# Redesigning a nanobody against the ribosome maturation factor RimM

The surface this nanobody covers on gammaproteobacterial RimM is built mostly from strands and loops. Methionine, valine and leucine form a hydrophobic patch with charged residues around its rim, and aromatic side chains lie nearby.

Target sequence: MAGTAPHRHVVLGRVHGLFGVRGWVKVYSYTRPAEAILDYDRWWIGNEGARRCYQVVDGRVQGKTLVARLADDDGQPLPDRDAAVELLDLDIAVERADMPDPEPGEYYWFDLIGLKVVTVDDIDLGQVKAMMETGANDVLVVQGDRERLIPLVVDEYVMSVDLEAGVMTVDWDPDF

Starting nanobody: EVQLVESGGGLVQAGGSLRLSCVASGITISNHIMAWYRQPPGNERDWVATIHSDKTLYADSVKGRFTVSRDNAKNTLYLQMNSLEPEDTATYYCWDQNNNIWGQGTLVTVSS

Computed backbone of the complex, before any changes:
Amino acid sequence: MAGTAPHRHVVLGRVHGLFGVRGWVKVYSYTRPAEAILDYDRWWIGNEGARRCYQVVDGRVQGKTLVARLADDDGQPLPDRDAAVELLDLDIAVERADMPDPEPGEYYWFDLIGLKVVTVDDIDLGQVKAMMETGANDVLVVQGDRERLIPLVVDEYVMSVDLEAGVMTVDWDPDF
Amino acid sequence: EVQLVESGGGLVQAGGSLRLSCVASGITISNHIMAWYRQPPGNERDWVATIHSDKTLYADSVKGRFTVSRDNAKNTLYLQMNSLEPEDTATYYCWDQNNNIWGQGTLVTVSS
Repeated sequence: MAGTAPHRHVVLGRVHGLFGVRGWVKVYSYTRPAEAILDYDRWWIGNEGARRCYQVVDGRVQGKTLVARLADDDGQPLPDRDAAVELLDLDIAVERADMPDPEPGEYYWFDLIGLKVVTVDDIDLGQVKAMMETGANDVLVVQGDRERLIPLVVDEYVMSVDLEAGVMTVDWDPDF
Repeated sequence: EVQLVESGGGLVQAGGSLRLSCVASGITISNHIMAWYRQPPGNERDWVATIHSDKTLYADSVKGRFTVSRDNAKNTLYLQMNSLEPEDTATYYCWDQNNNIWGQGTLVTVSS
């Protein structure tokens, strides 16, 4: 029950500017699509270990940017631009539990990083160290005895993902 | 201030070569996933190449002609472009995937 606290927060963006005078901020989003960060009604803003909870009371796409209006945890809107300045350049995170289930065959990158990777023949290839974005497919960076680049293509190369067991099964030649 | 600044673009004849540079400041890119993208006039931004550690990936249209590399001592990403074709005309952008930061771009024009 106790023990190592898992990552409860997932960083999805950053406060990168101020908008107007009533506690609106400009948001740089790491989500795809970028506006998906606005689907969360509570953001944890700050550096790891020092985040505070804010309510997202409004948000929209404004031209090529995202803007959001924030309130503190008690529901009191940020009163002015000076209060918003304290948030500049801080990470925006959400609780993992608040994230919706992905579409079938889709996965959040943060769920995949750290998984043990085995082949369909039960050969251990190591762990997912990172994800690479390319123009075609996302690519798993799998670190074992050596680094392998495995395209994230469900039912072709990635045969199953068991997030509870922490294991991904791939159809991959371990010598390739 | 974290910035990526591309340079080295210009006008070149078909069949020629150029080397693009992307100098990073405010971050160290040596262990980052770094990429080059290009945006031809009036078109969407297209992936060109990615480098991570000692691994490189290339779009089919540039394989064998372009080489991505980095110089950790100079905190700089490079794109060596050989056998240039008019279809390579584009604004070329450097991207740091780890920080989701783009450079401002450098224009490459390949004349026939």

All structures and binding effects here are computed, not measured, and may be mistaken. Nanobody residues are numbered sequentially along the chain, without an antibody numbering scheme.

At the start, the nanobody's Ile33 (CDR1) and Thr50, His52 and Leu57 (CDR2) gather around the target's Met132. In CDR3, Gln97 hydrogen-bonds to the target backbone at Met131 and Glu133. Each variant is made from, and compared with, the best design so far, called the parent.

## Phenylalanine in place of Leu57

With phenylalanine in place of Leu57, predicted binding is weakened relative to the parent. The leucine rests against the target's Met132, whereas the variant cannot be placed reliably. Both side chains are hydrophobic, so the ring's size or shape may be the difficulty. Leucine stays.

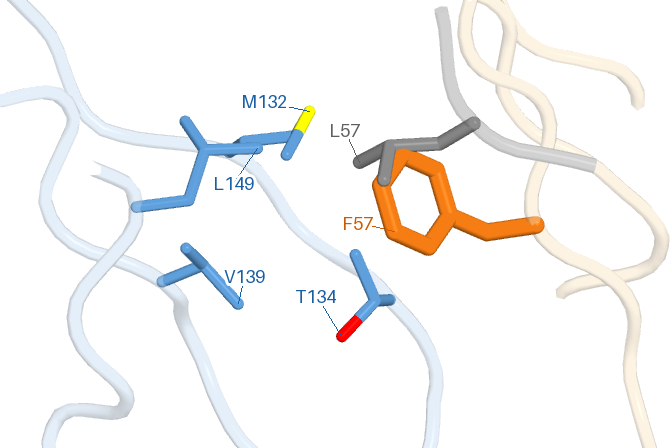
Phenylalanine in place of Leu57 near Met132, Val139 and Leu149, with the old side chain gray, the new one orange and target residues blue. Throughout, dashed lines are the polar contacts of just the one model drawn; the discussion ignores those that don't recur across predictions.

## Lysine in place of Ser53, arginine in place of Gln97

If these two replacements were made, binding would probably be severely compromised. Ser53 only grazes the target's Glu147, but Gln97 lies against the target's Trp109 and supplies the backbone hydrogen bonds. No dependable complex emerges, leaving the blame unassigned, and the parent is kept.

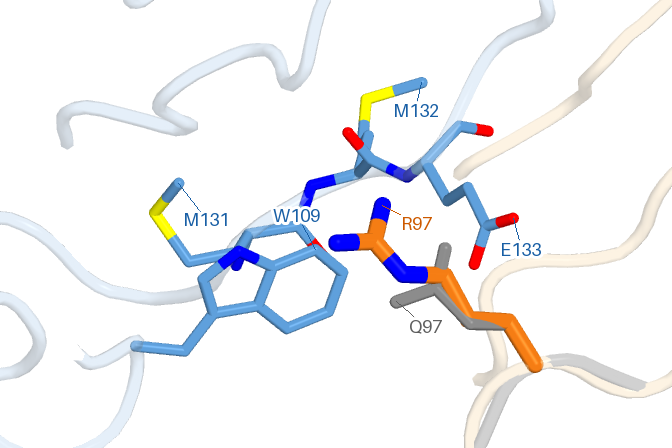
Arginine in place of Gln97, overlaid on the parent's pose near the target's Trp109, Met131 and Glu133.

## Glutamate in place of Ile33, histidine in place of Trp95

This variant's predicted affinity seems far lower than the parent's. Ile33 contacts the target's Met132 and Trp95 its Glu133, but the variant's position is uncertain. Burying a carboxylate against methionine could be costly, as could shrinking the ring at 95. Neither replacement is retained.

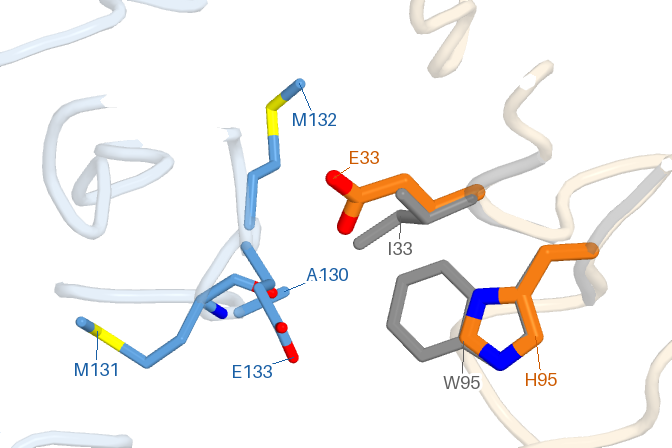
Glutamate in place of Ile33 and histidine in place of Trp95, overlaid on the parent's pose near the target's Met132 and Glu133.

## Tyrosine in place of Asn100

With tyrosine in place of Asn100, predicted binding is improved. Both residues lie against the target's Tyr30, but an aromatic ring plausibly offers it a broader face than a small amide does. This variant becomes the parent.

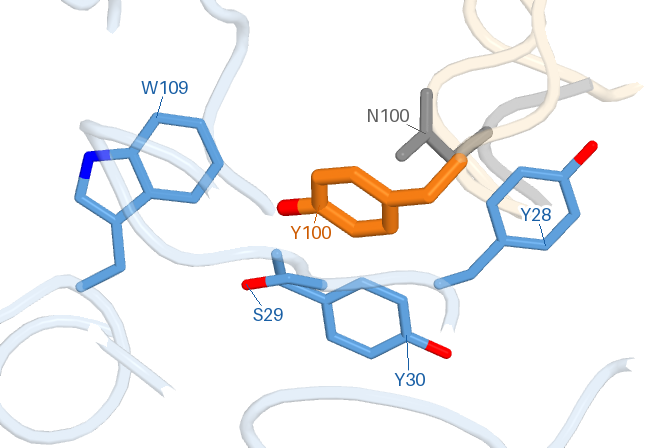
Tyrosine in place of Asn100, near the target's Tyr28, Tyr30 and Trp109.

## Tryptophan in place of His52, valine in place of Leu57

Making this pair of replacements would probably damage binding badly. His52 touches the target's Met132 and Val141 and hydrogen-bonds to its Glu147, while Leu57 reaches its Met132 and Leu149. The variant has no trustworthy placement. Tryptophan may crowd the site, or valine may fall short of it. The parent stands.

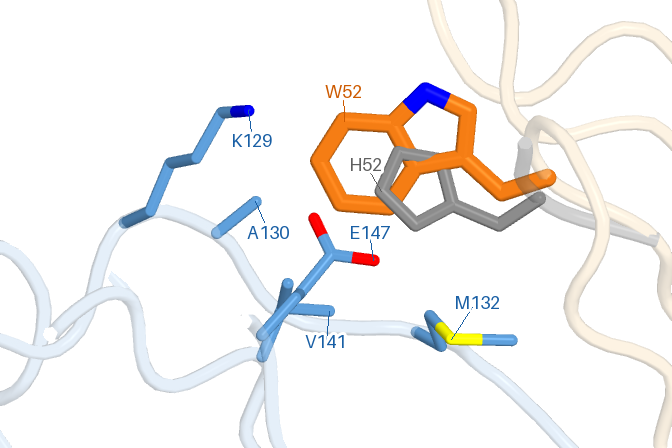
Tryptophan in place of His52, overlaid on the parent's pose near the target's Met132, Val141 and Glu147.

## Glycine in place of Thr50, glutamate in place of Ser53

The modelled affinity of this variant appears higher than the parent's. Glycine gives up Thr50's contact with the target's Met132, while Glu53 forms a salt bridge with the target's Lys129. Framework Trp47 also gains a hydrogen bond to the target backbone at Glu133.

There are apparent costs: His52 loses its hydrophobic contacts, and the nanobody's Asp54 and Lys55 approach like charges on the target, Glu147 and Arg146. The salt bridge is an attractive explanation, but glycine may also let the interface settle differently. Both replacements carry forward.

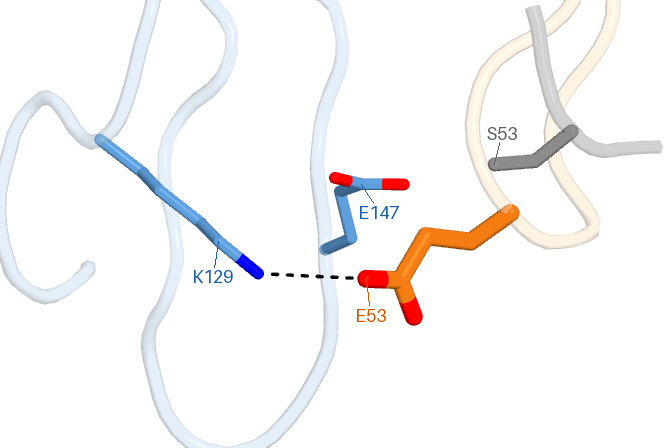
Glutamate in place of Ser53, near the target's Lys129 and Glu147.

## Tryptophan in place of Tyr100

With tryptophan in place of Tyr100, predicted binding is weakened. In the current parent, the tyrosine lies against the target's Tyr28 and Tyr30, and its backbone hydrogen-bonds to the target's Arg14. Tryptophan keeps only Tyr28 and meets the target's Lys64 and Thr65 instead, suggesting that the larger ring cannot sit the same way. Tyrosine stays.

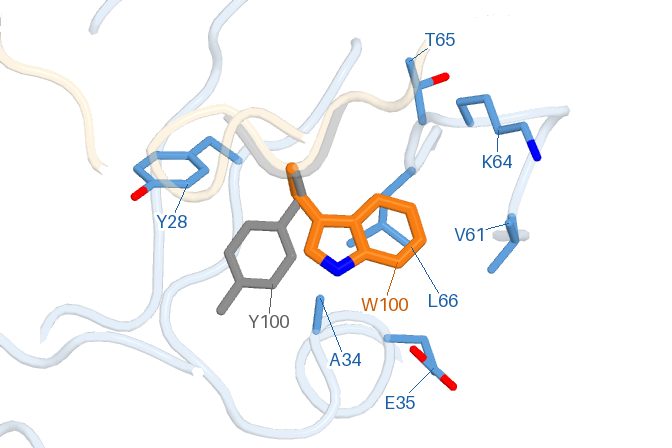
Tryptophan in place of Tyr100 near the target's Tyr28, Lys64 and Thr65, with the parent overlaid on the new pose.

## Leucine in place of Ile51, lysine in place of Trp95

If these replacements were made, binding would probably be compromised. Either residue at 51 merely brushes the target's Met132. Lys95 forms a salt bridge with the target's Glu133, where tryptophan had simply rested. The ion pair may not repay the loss of a ring, although the leucine could also be responsible. The parent is unchanged.

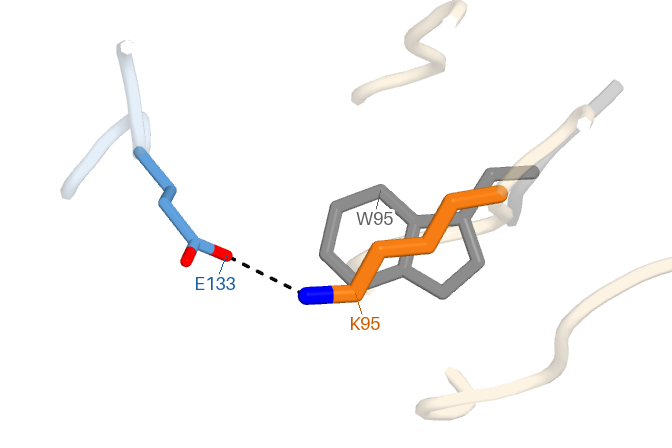
Lysine in place of Trp95, beside the target's Glu133.

## Lysine in place of Tyr100

Compared with the parent, the lysine variant seems to have lower predicted affinity. It still touches the target's Tyr30 but loses Tyr28 and the hydrogen bond to Arg14, and the nanobody's Gln97 slips off the target's Trp109. A flexible chain probably steadies CDR3 less well than tyrosine, which is kept.

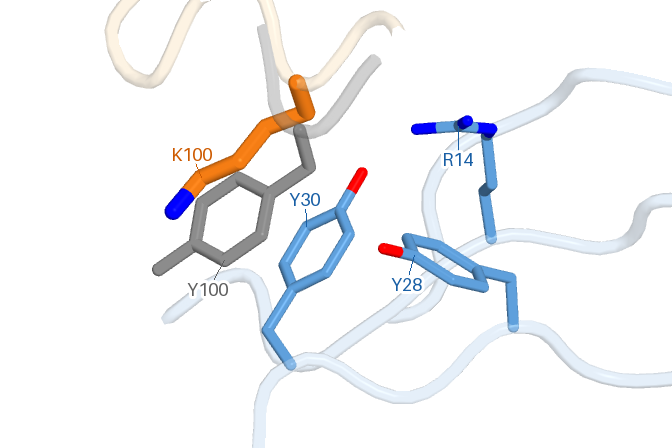
Lysine in place of Tyr100, near the target's Arg14, Tyr28 and Tyr30.

## Leucine in place of Ile33, tyrosine in place of Leu57

With these two replacements, predicted binding is greatly weakened. In the parent, Ile33 contacts the target's Met132 and Leu57 its Val139 and Leu149. The variant finds no convincing arrangement. A ring at 57 again accompanies a loss, though the altered branching at 33 may contribute. Both are discarded.

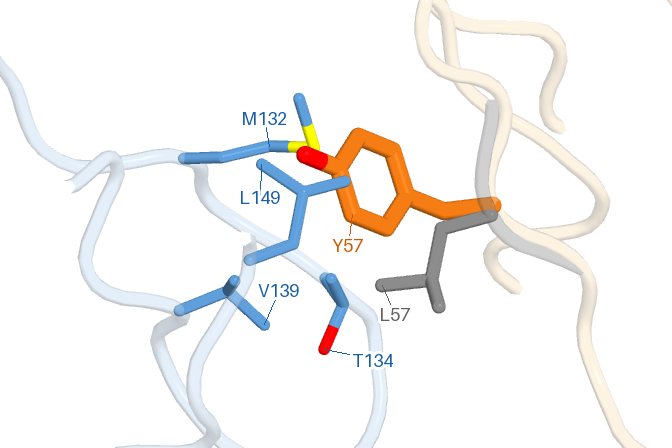
Tyrosine in place of Leu57, overlaid on the parent's pose near the target's Met132, Val139 and Leu149.

## Threonine in place of His52, tyrosine in place of Trp95

Were both replacements made, binding would probably be improved. Threonine preserves histidine's hydrogen bond to the target's Glu147 and restores contact with its Met132, a dual role suited to a side chain bearing both hydroxyl and methyl groups. Tyr95 only skims the target's Glu133. Elsewhere, Asp54 settles against the target's Glu147 and Leu57 leaves its Val139. The credit cannot be divided, and the pair enters the new parent.

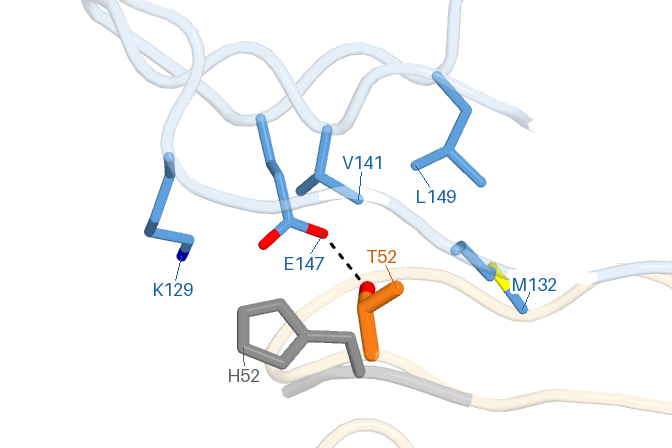
Threonine in place of His52, near the target's Met132, Val141 and Glu147.

## Glutamate in place of Asp54, isoleucine in place of Lys55

This variant's predicted affinity looks about the same as the parent's. Glu54 adds backbone hydrogen bonds with the target's Glu147 but remains close to its negative charge. Ile55 keeps lysine's contacts with the target's Glu147 and Leu149 while removing the positive charge near its Arg146, and Leu57 gains contact with Leu149. The contacts do not explain why this brings no gain. The parent is retained.

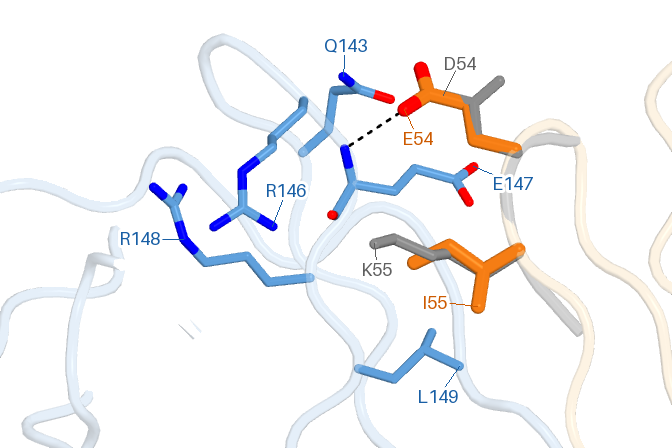
Glutamate in place of Asp54 and isoleucine in place of Lys55, near the target's Arg146, Glu147 and Leu149.

## Tyrosine in place of Thr52 and of Asp54

With tyrosine at both positions, predicted binding is sharply weakened. Tyr52 touches the target's Lys129, Val141 and Glu147 and hydrogen-bonds to Lys129, but loses threonine's Met132 contact and Glu147 hydrogen bond. Tyr54 makes no lasting contact where aspartate had met Glu147. Leu57 touches more of the hydrophobic patch, so added contacts alone are a poor guide. Neither tyrosine is kept.

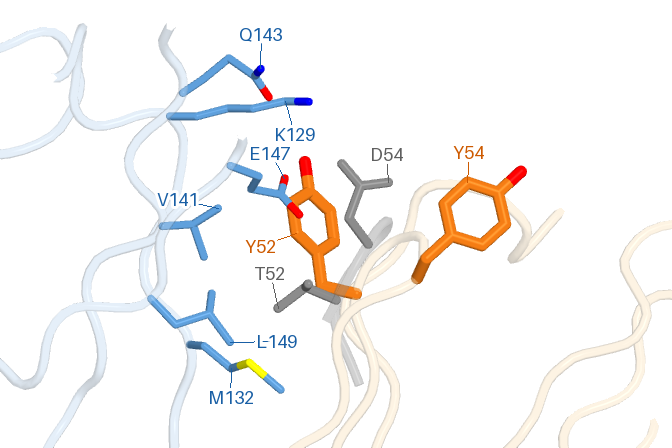
Tyrosine in place of both Thr52 and Asp54, near the target's Lys129, Met132, Val141 and Glu147.

## Glutamate in place of Asp54

If this replacement were made alone, binding would probably be little affected. The backbone hydrogen bonds with the target's Glu147 reappear, still beside a like charge. This suggests that the earlier isoleucine at 55 is also roughly neutral. Aspartate stays.

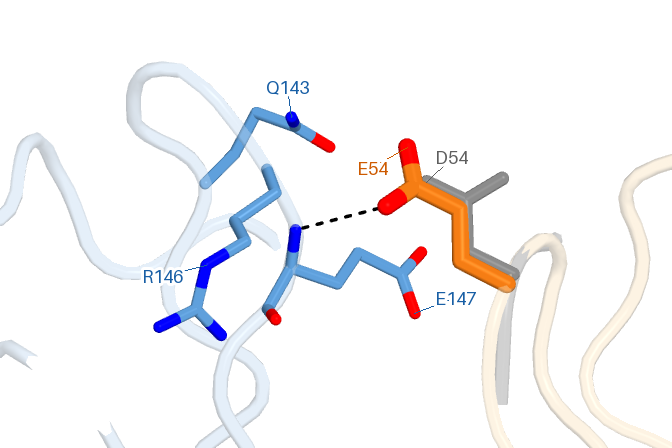
Glutamate in place of Asp54, near the target's Gln143, Arg146 and Glu147.

## Lysine in place of Gln97

The lysine variant's computed affinity appears far below the parent's. Lysine still lies against the target's Trp109, but the hydrogen bonds to the target backbone at Met131 and Glu133 vanish. Glutamine's amide can both donate and accept, whereas lysine only donates, a limitation shared by the arginine tried earlier. New Leu57 contacts with the target's Met132 and Leu149 do not compensate, and glutamine is kept.

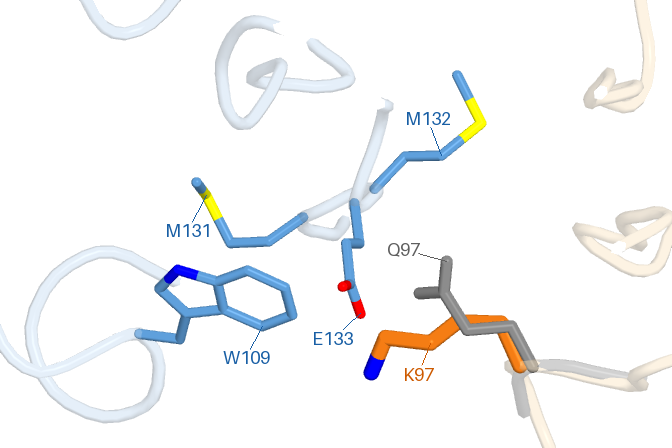
Lysine in place of Gln97, near the target's Trp109, Met131 and Glu133.

## Arginine in place of Lys55

With arginine in place of Lys55, predicted binding is essentially unchanged. Arginine hydrogen-bonds to the target backbone at Glu147, keeps the contact with its Leu149 and remains near its positive Arg146. The Leu149 contact, common to lysine, isoleucine and arginine, may matter more than charge. The parent carries on.

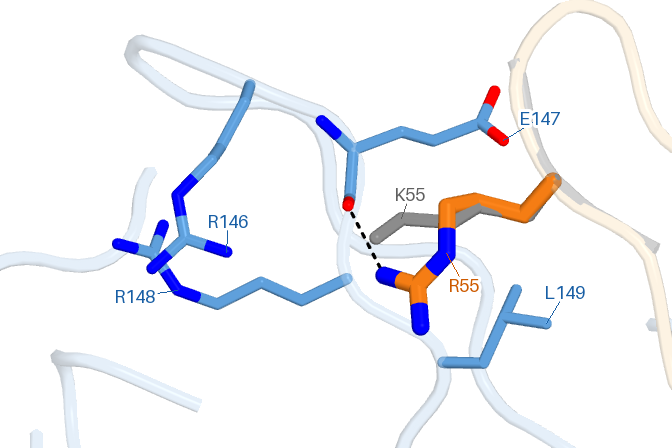
Arginine in place of Lys55, near the target's Arg146, Glu147 and Leu149.

## Aspartate in place of Tyr100

Putting aspartate here would probably compromise binding. It just grazes the target's Tyr28, losing tyrosine's contact with Tyr30 and hydrogen bond to Arg14. The nanobody's framework residues Tyr37 and Trp102 also lose hydrogen bonds, to the target's Glu133 and Tyr28 respectively. A short, charged side chain seems ill suited to this aromatic surface, and tyrosine stays.

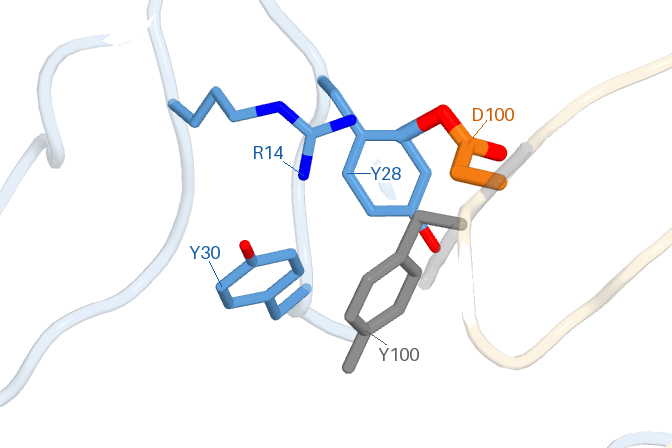
Aspartate in place of Tyr100, near the target's Arg14, Tyr28 and Tyr30.

## The final design

The best design carries Gly50, Thr52, Glu53, Tyr95 and Tyr100. Its interface is modelled with confidence, and it is predicted to bind far better than the starting nanobody.

Final nanobody: EVQLVESGGGLVQAGGSLRLSCVASGITISNHIMAWYRQPPGNERDWVAGITEDKTLYADSVKGRFTVSRDNAKNTLYLQMNSLEPEDTATYYCYDQNNYIWGQGTLVTVSS

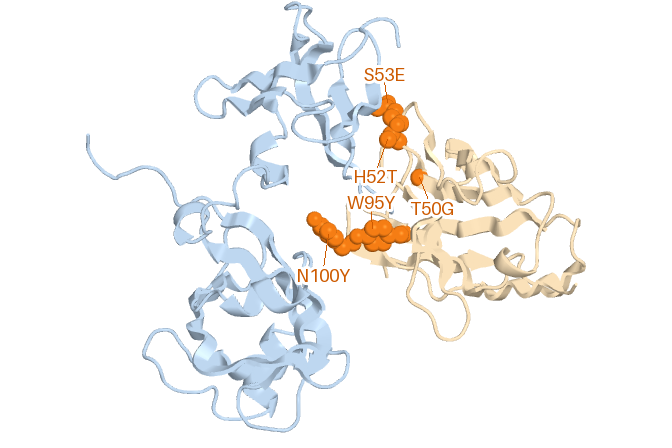
The whole final complex, with the target pale blue, the nanobody pale orange and side chains that differ from the start as orange spheres.

## What RimM wants from a binder

The predictions favor two CDR3 residues with support from single replacements: glutamine at 97, pairing with the target backbone at Met131 and Glu133, and tyrosine at 100, against the target's Tyr30. Framework Tyr37, Trp47 and Trp102 add hydrogen bonds, though they are never varied.

Around the target's Met132, the predictions favor compact side chains: isoleucine at 33, leucine at 57, and threonine at 52, which also bonds to the target's Glu147. Glutamate at 53 complements the target's Lys129. The gains for Gly50 with Glu53, and Thr52 with Tyr95, are established only as pairs. Position 54 accepts either acidic residue, and 55 tolerates lysine, arginine or isoleucine.

The predictions argue against lysine at 97, phenylalanine at 57, and tryptophan or a charged residue at 100. With less certainty, because the evidence comes from paired replacements, they also discourage large rings at 52, changes at 33, and lysine or histidine at 95.